Side-chain requirements of a minibinder against NusB

A site that mixes charged and nonpolar groups asks a binder to cover hydrocarbon without stranding a charge or stripping water from a polar group for no return. The site considered here poses that problem across several helices and adjoining loops of the transcription antitermination protein NusB from Rhodospirillaceae. All structures and binding effects below are computed predictions, not measurements.

Target sequence: MPISGSYKTKVPRVINDEEILDEAEKSAINSSRTAARLKAVQAIYQIAMTGEPSDLVVEEFVQYRLPIIDKSYTLGFPDIDLFRDLALGTAREMEELDALITNVLVDRWSSDRLESTLHAILRVGSYELQHHSLTPSAVVISEYLEITHAFYDGKAVGLVNGVLDAVSPKNS

Starting binder, 72 residues: RRLTEEEYEEYREFQEESAEEFEEMLREEVEEIREEGGGEDGEEVEERVAKAVIIRYDLFEFMNFLAFVAAR

The two are predicted to dock like this:
Amino acid sequence: MPISGSYKTKVPRVINDEEILDEAEKSAINSSRTAARLKAVQAIYQIAMTGEPSDLVVEEFVQYRLPIIDKSYTLGFPDIDLFRDLALGTAREMEELDALITNVLVDRWSSDRLESTLHAILRVGSYELQHHSLTPSAVVISEYLEITHAFYDGKAVGLVNGVLDAVSPKNS
Amino acid sequence: RRLTEEEYEEYREFQEESAEEFEEMLREEVEEIREEGGGEDGEEVEERVAKAVIIRYDLFEFMNFLAFVAAR
């Protein structure tokens, strides 16, 4: 009984609905990154709202807030390395990121008028665009627009799109 | 205010109380996404499903956390 083929994927090929499972595994990897971005936004929200040291907040998240409570779907686990980088990096550079965001916001907006969750989205998104050049800027922006859409209406999505596009260093 | 380990255990129990209702709402949203997709581009539809699921679980956890903290 020949079982041939490369096992570059972690799952042996079992033909039938297993092709759908392979797509679900690719989607789970992308979902782990989306989850990491969502949690980084929440961590930055908490750091900004409480003033707690960022390393303590990040470890609280890793211990208690990242584990997935998923009874119906196999979602995987948030990408811990991405989460740590986004949350700690954004916190470290928060003043510089706020300056970038304020420079892009036109005359009728200031950073202190931003709703706290929207502000956190802009901070983390700006950090990722400034520091993660291997991920295409369009992909990064799209991720934060989807996150924004979950919390807000289209005006906020348009604002986030405009700010993050302006902050992107390579597509000036 | 940081929660203690015991308070996080209480939080998980609090979250469980609304989990059934959330799961039902999520199932309905997933069905809507799949119906809109029409089944012609299954890979794209399933990617949209996966993202919707992740986002909704995260929002559910976030909102429950905020509610739990506020109730203390």

The binder has two helices, and the second supplies most of the contacts. Each design is made from the current lead, initially the starting binder, and compared with it. Changes always refer to the binder.

1. In a word, the prediction for p.Glu61Lys is worse, and by a large margin. Binder Glu61, in the second helix, forms salt bridges with target Lys39 and Arg65. Lysine would bring a positive charge to these cationic neighbours, and repulsion plausibly explains why no reliable bound arrangement emerges.

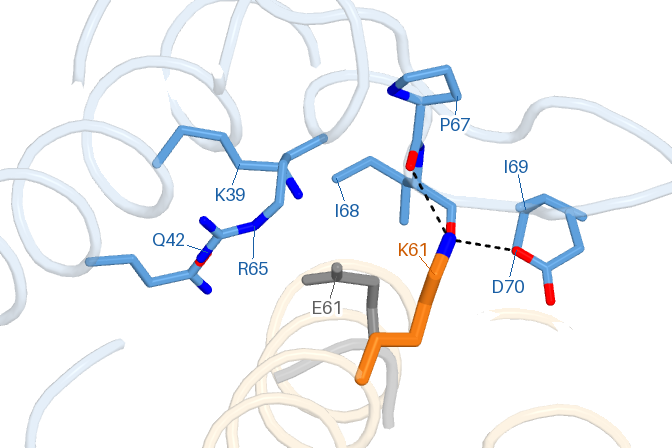
The p.Glu61Lys change near target Lys39 and Arg65, with the old side chain gray, the new one orange and target residues blue. Throughout, dashed lines are the polar contacts of just the one model drawn; some don't hold up in repeat predictions, and the text doesn't count them.

2. Introducing p.Glu5Gln + p.Glu23Asp + p.Ala50His + p.Leu59His is predicted to lower binding sharply. In the lead, binder Glu5 rests against target Tyr64, Glu23 grazes Lys71 and Ser72, Ala50 grazes Ser27 and Ser31, and Leu59 covers Ala150 and Phe151. The histidines may be too bulky or polar for their sites, but the variant cannot be placed with confidence and no change is isolated.

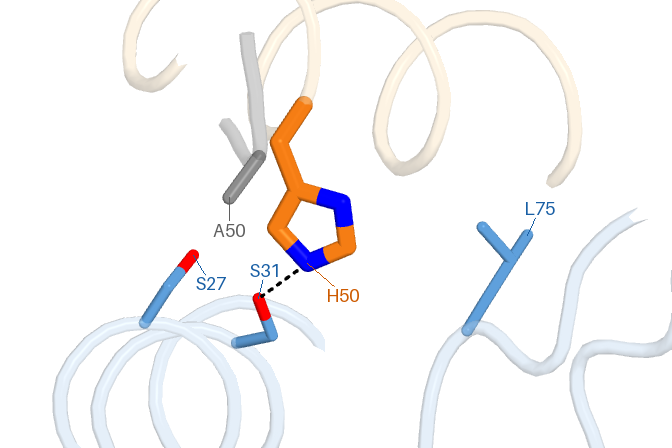
The p.Ala50His change with target Ser27, Ser31 and Leu75.

3. When p.Gln15Asp enters the binder, predicted affinity falls steeply, and the modelled complex becomes uncertain. Binder Gln15, in the first helix, only brushes target Ile69, a contact too slight to explain the result. Aspartate's poor helix propensity, or its charge in an already acidic helix, may contribute.

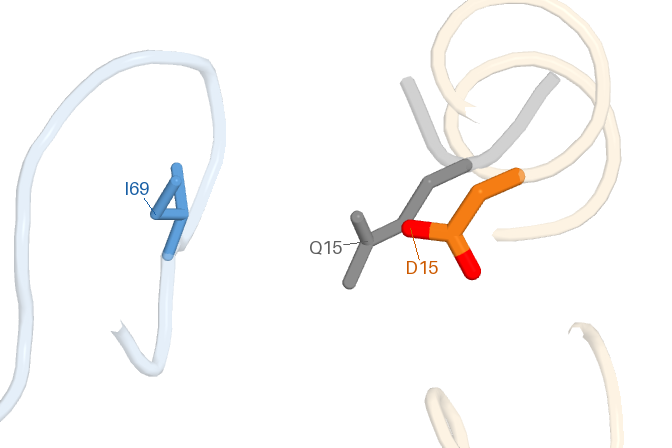
The p.Gln15Asp change beside target Ile69.

4. The variant p.Val53Phe + p.Ile55Asn gives a large predicted loss of affinity. In the lead, binder Val53 lies against target Tyr73 and Leu75, and Ile55 against Glu146. Phenylalanine may crowd the target loop, while asparagine gives up nonpolar surface. Without a dependable model of the complex, neither can be singled out.

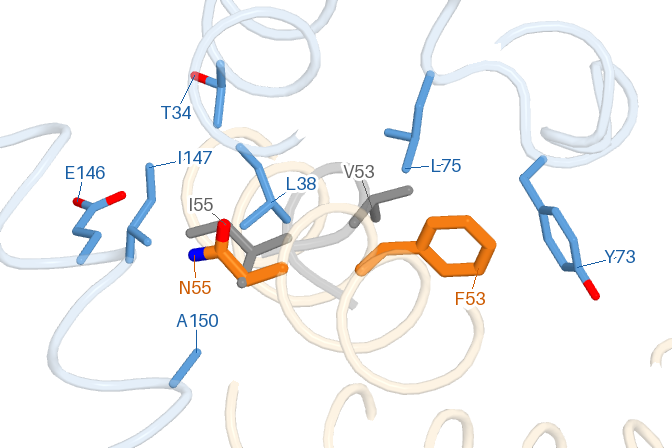
The p.Val53Phe + p.Ile55Asn changes with target Tyr73, Leu75 and Glu146.

5. With p.Val30Ser + p.Glu47Leu, the binder is expected to be far poorer than the current lead, and its position on the target is unresolved. Binder Val30 has only a glancing contact with target Tyr73, as does Glu47 with Asn30. These contacts explain little, although serine might weaken the packing between the binder's own helices.

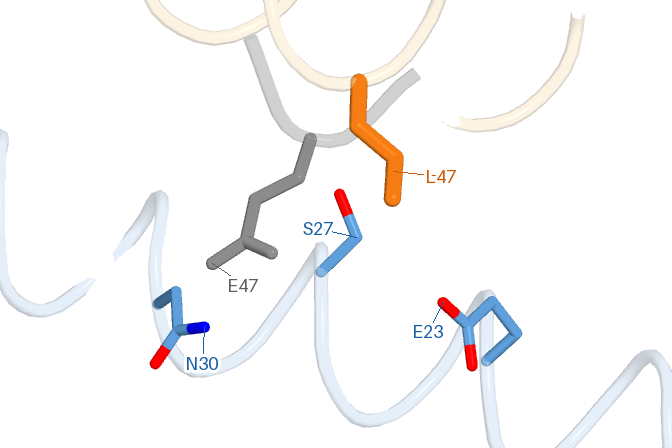
The p.Glu47Leu change with target Glu23, Ser27 and Asn30.

6. Swapped into the current lead, p.Leu3His + p.Glu47Gln + p.Ile55Met + p.Phe65Glu severely impairs predicted binding. Binder Leu3 and Glu47 are marginal to the interface, whereas Ile55 meets target Glu146 and Phe65 lies along Arg65. Glutamate could in principle pair with that arginine, but it sacrifices a broad aromatic face. No trustworthy complex is available to separate the effects.

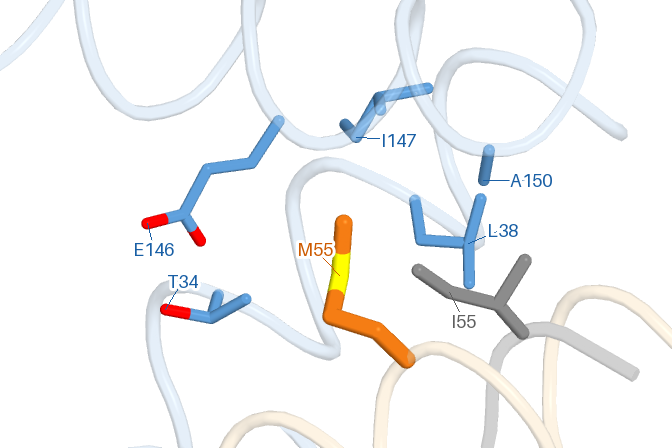
The p.Ile55Met change with target Thr34, Leu38 and Glu146.

7. The computed verdict on p.Arg2Tyr + p.Glu5Met + p.Val53Trp + p.Ile55Lys is much worse, with no settled binding mode. Tyrosine cannot keep the salt bridge from binder Arg2 to target Glu60, and methionine alters the contact with target Tyr64. Tryptophan may overfill the space by target Tyr73 and Leu75, and lysine puts a charge in place of the hydrocarbon facing Glu146. Any of these could contribute.

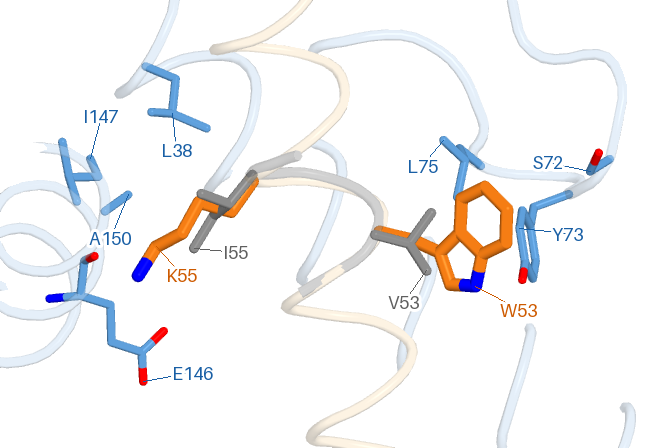
The p.Ile55Lys and p.Val53Trp changes, laid onto the earlier design's pose, with target Tyr73, Leu75 and Glu146.

8. Introducing p.Leu59Thr + p.Ala70Ser is expected to lower binding. Binder Leu59 spans target Ala150 and Phe151, but threonine reaches only Phe151, and a new backbone hydrogen bond between binder Arg2 and target Glu52 does not compensate. Position 70 has no persistent contact in either form, so reduced nonpolar coverage at 59 is the likelier, though unproven, cause.

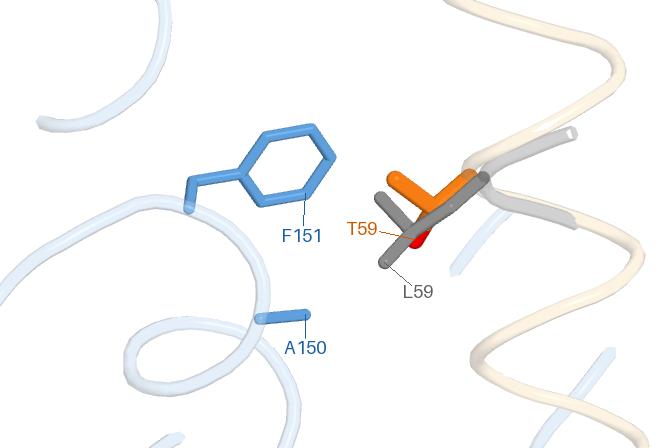
The p.Leu59Thr change with target Ala150 and Phe151.

9. When the binder carries p.Arg1Leu + p.Glu43Gln + p.Glu46Ile + p.Ile54His, predicted affinity falls. Binder Ile54 sits among target Ser31, Thr34, Ala35 and Leu75; histidine keeps Leu75 but otherwise turns to Thr74, hydrogen bonding to its backbone. Binder Leu1 gains contacts with target Gln46, Thr50 and Glu52, and Ile46 with Glu23. Gln43 removes a like-charge approach to target Glu23, but binder Glu47 acquires one. The whole binder shifts, and its Leu26 and Val53 leave the target's Tyr73 loop, which may outweigh the gains.

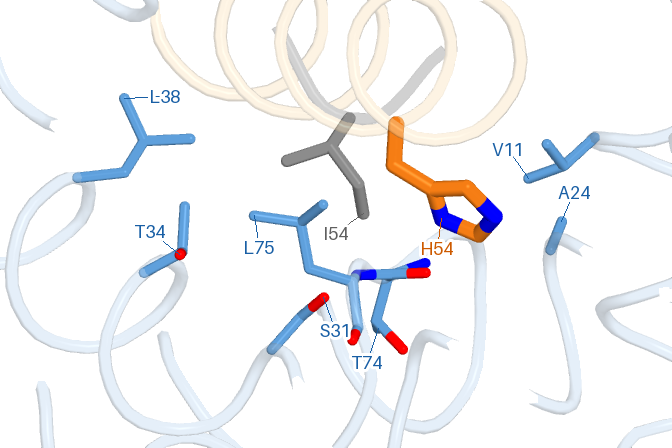
The p.Ile54His change with target Ser31, Thr34, Thr74 and Leu75.

10. The variant p.Ile54Leu shows a predicted loss of affinity and cannot be reliably positioned. Leucine matches isoleucine in size and hydrophobicity but branches one carbon farther from the backbone. The recess by target Ser31, Thr34 and Ala35 therefore appears to discriminate by shape.

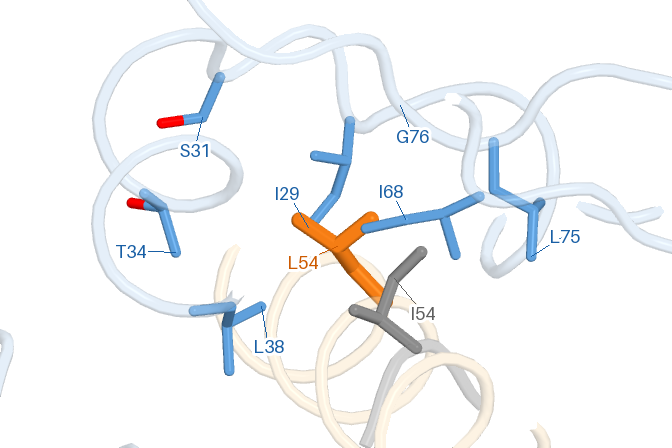
The p.Ile54Leu change with target Ser31, Thr34 and Leu75.

11. With p.Glu61Gln + p.Phe62Asp, the binder is likely poorer than the current lead, and the modelled complex is uncertain. Glutamine gives up the salt bridges to target Lys39 and Arg65, while aspartate replaces the ring that covers target Gln42, Tyr45 and Phe151. Burying a carboxylate among aromatics should be costly, but this design does not separate the changes.

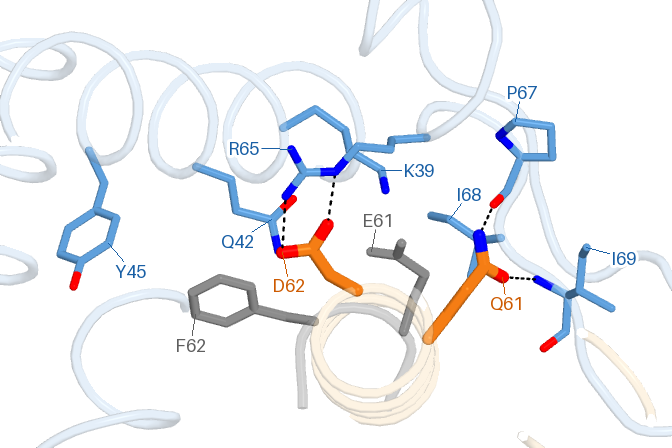
The p.Glu61Gln + p.Phe62Asp changes with target Lys39, Gln42, Tyr45 and Arg65.

12. Swapped into the current lead, p.Ile54Val boosts predicted binding and is carried forward. Valine keeps target Ser31 and Ala35 while releasing Thr34 and Leu75. Elsewhere, binder Arg1 gains a backbone hydrogen bond to target Glu52, Glu61 settles against Arg65, and Ile55 loses Glu146. Together with the leucine and histidine designs, this suggests that a compact, β-branched side chain lets the helix seat more comfortably.

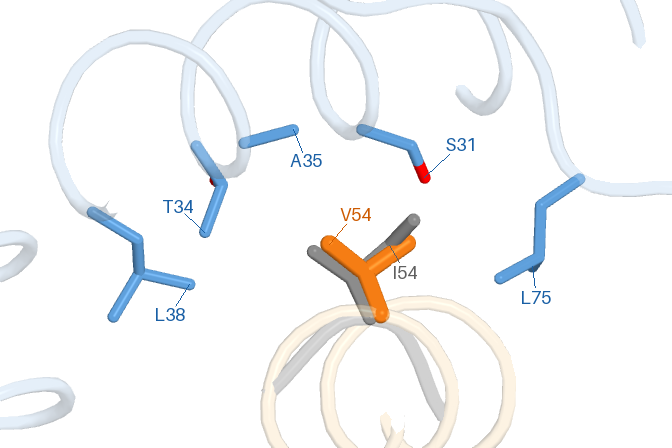
The p.Ile54Val change with target Ser31, Thr34, Ala35 and Leu75.

13. Put briefly, p.Phe62Met is predicted to be far worse. Methionine retains target Gln42 and Phe151 but loses Tyr45, and binder Lys51 slips from target Glu146. Since this change stands alone, it suggests that hydrophobicity is insufficient here and that a rigid, flat ring is needed to span both target aromatics.

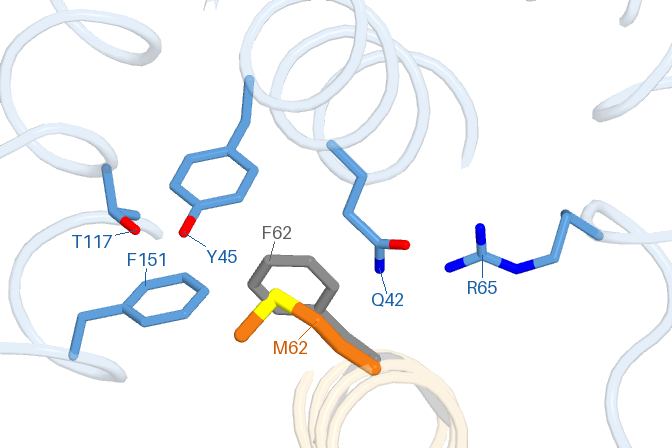
The p.Phe62Met change with target Gln42, Tyr45 and Phe151.

14. Introducing p.Met63Tyr + p.Phe65Tyr is predicted to raise binding greatly, and both changes join the current lead. Binder Met63 has no lasting target contact, whereas Tyr63 reaches Phe151; Tyr65 preserves the contact with target Arg65. Binder Tyr57 trades packing against target Asp70 and Leu75 for a hydrogen bond to the Asp70 backbone, and Arg1 loses its bond to Glu52. Added aromatic coverage of Phe151 is a plausible cause, although neither tyrosine is tested alone.

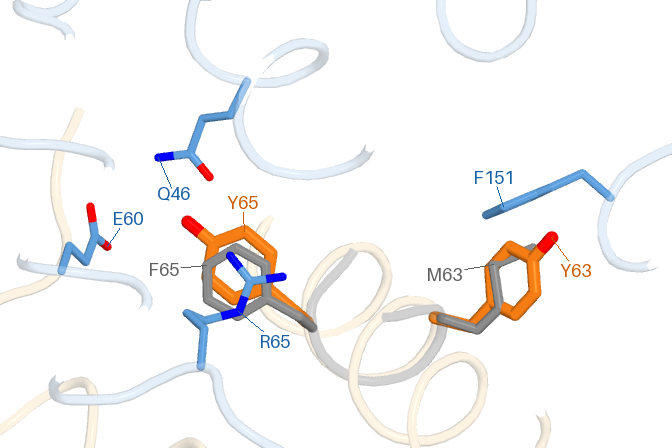
The p.Phe65Tyr and p.Met63Tyr changes with target Arg65 and Phe151.

15. When the binder takes on p.Glu43Ala + p.Glu47Ala + p.Asp58Gly + p.Glu61Gln, predicted affinity rises, and all are retained. Ala43 still touches target Glu23, now without a like charge, while Ala47 gives up a hydrogen bond to Asn30 and skims Ser27. Gly58 abandons the aspartate's contacts with target Leu38 and Lys39, including a salt bridge, but bonds to Gln42 through its backbone. Gln61 exchanges its salt bridges for a hydrogen bond to target Lys39 and contact with Ile68.

Binder Val54 and Ile55 also regain target Thr34 and Glu146, respectively. Less repulsion, a lower desolvation cost and closer approach may together repay the lost ion pairs. The tolerance of Gln61 here also points suspicion toward Asp62 in design 11.

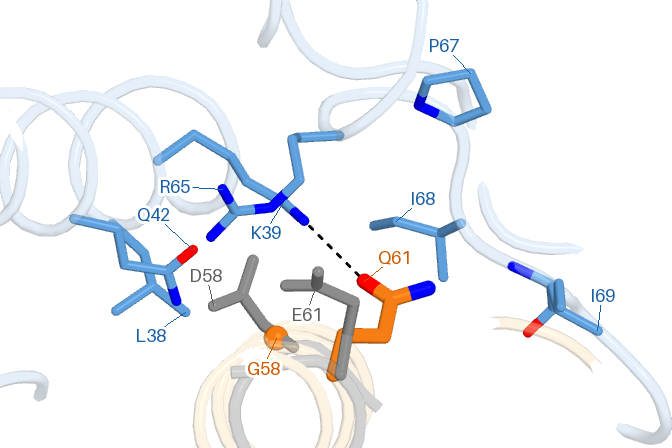
The p.Glu61Gln and p.Asp58Gly changes with target Lys39, Gln42, Arg65 and Ile68.

16. The variant p.Tyr63Phe + p.Leu66Phe brings a large predicted loss of affinity. Both positions keep their partners, target Phe151 and Tyr45 respectively, yet binder Tyr57 loses target Leu75 and Leu59 loses Leu38. The larger residue at 66 may lever the helix away, or the hydroxyl at 63 may matter; the contacts do not decide between them.

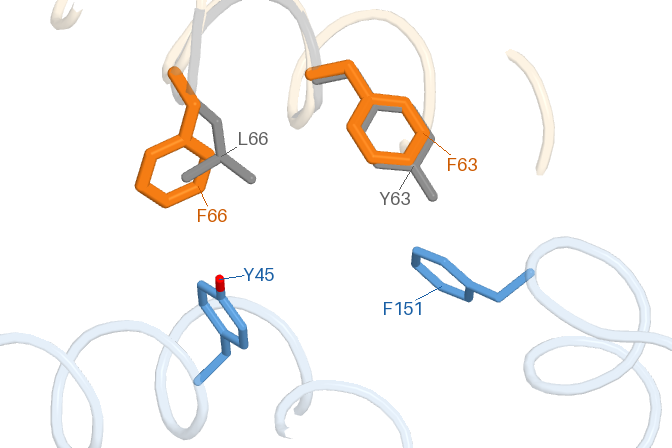
The p.Leu66Phe and p.Tyr63Phe changes with target Tyr45 and Phe151.

17. With p.Tyr8His + p.Val53Ala, the binder is predicted to be much poorer than the current lead. Histidine reproduces the tyrosine's hydrogen bond to target Glu60 and its contacts with Glu60, Tyr64 and Arg65. Alanine keeps target Tyr73 but falls short of Leu75, and gains at binder Arg2, Leu3 and Tyr57 do not offset the changes. A gap at 53 is the visible defect, although the smaller ring at 8 may share responsibility.

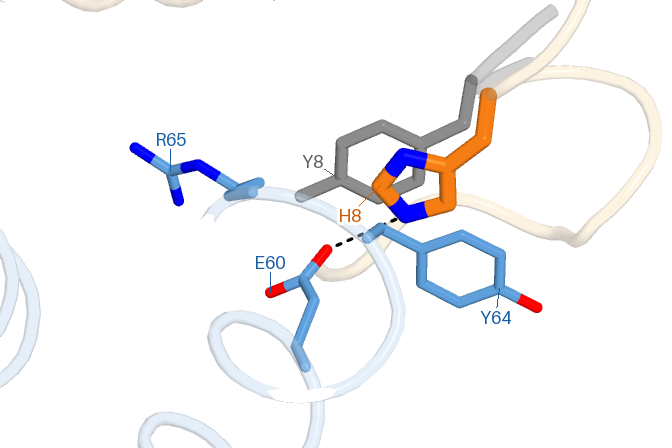
The p.Tyr8His change with target Glu60, Tyr64 and Arg65.

18. Swapped into the current lead, p.Glu23Lys leaves predicted binding about the same and is not adopted. Binder Glu23 skims target Lys71, Ser72 and Tyr73, whereas lysine skims Asp70; binder Tyr57 also loses target Leu75. The position is probably too peripheral and solvated for charge reversal to count.

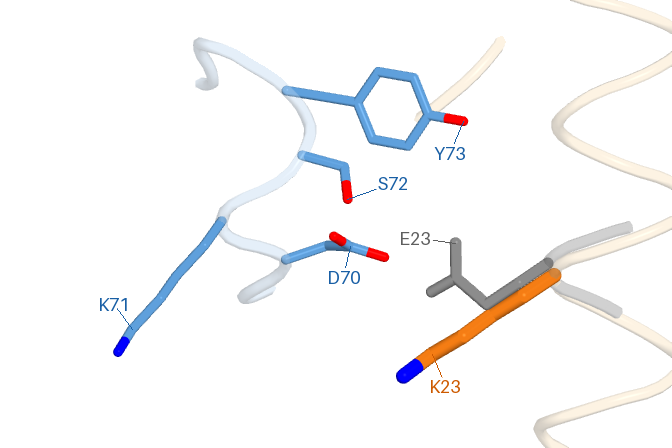
The p.Glu23Lys change with target Asp70, Lys71, Ser72 and Tyr73.

The best design overall is design 15, which carries p.Glu43Ala + p.Glu47Ala + p.Ile54Val + p.Asp58Gly + p.Glu61Gln + p.Met63Tyr + p.Phe65Tyr. It is predicted to bind far better than the starting binder, with a confidently modelled interface.

Final sequence: RRLTEEEYEEYREFQEESAEEFEEMLREEVEEIREEGGGEDGAEVEARVAKAVVIRYGLFQFYNYLAFVAAR

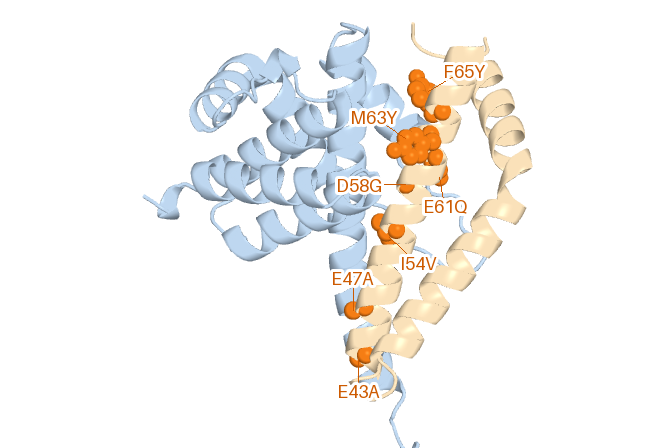
The whole final complex, with the target pale blue, the binder pale orange and side chains that differ from the start as orange spheres.

The predictions favor a second helix with closely fitted nonpolar side chains. Binder Phe62, flanked by Leu59, Tyr63 and Leu66, covers the target's Tyr45 and Phe151 patch, and Tyr65 lies along target Arg65. Valine suits position 54, beside target Ser31, Thr34 and Ala35. Single changes support the choices at 54 and 62 most directly; the preference for Val53 against target Tyr73 and Leu75, and for Ile55 against Thr34 and Glu146, rests on combined changes.

Around this core, the favored design places glycine at 58 and neutral glutamine at 61, facing target Gln42 and Lys39, with alanines at 43 and 47. It retains binder Tyr8 against target Glu60, Tyr64 and Arg65, and a salt bridge from binder Lys51 to target Glu143. The predictions argue against a positive charge at 61, losing the ring at 62, leucine at 54 and aspartate at 15. More tentatively, they disfavor resizing 53, polar residues at 59 and added bulk at 66.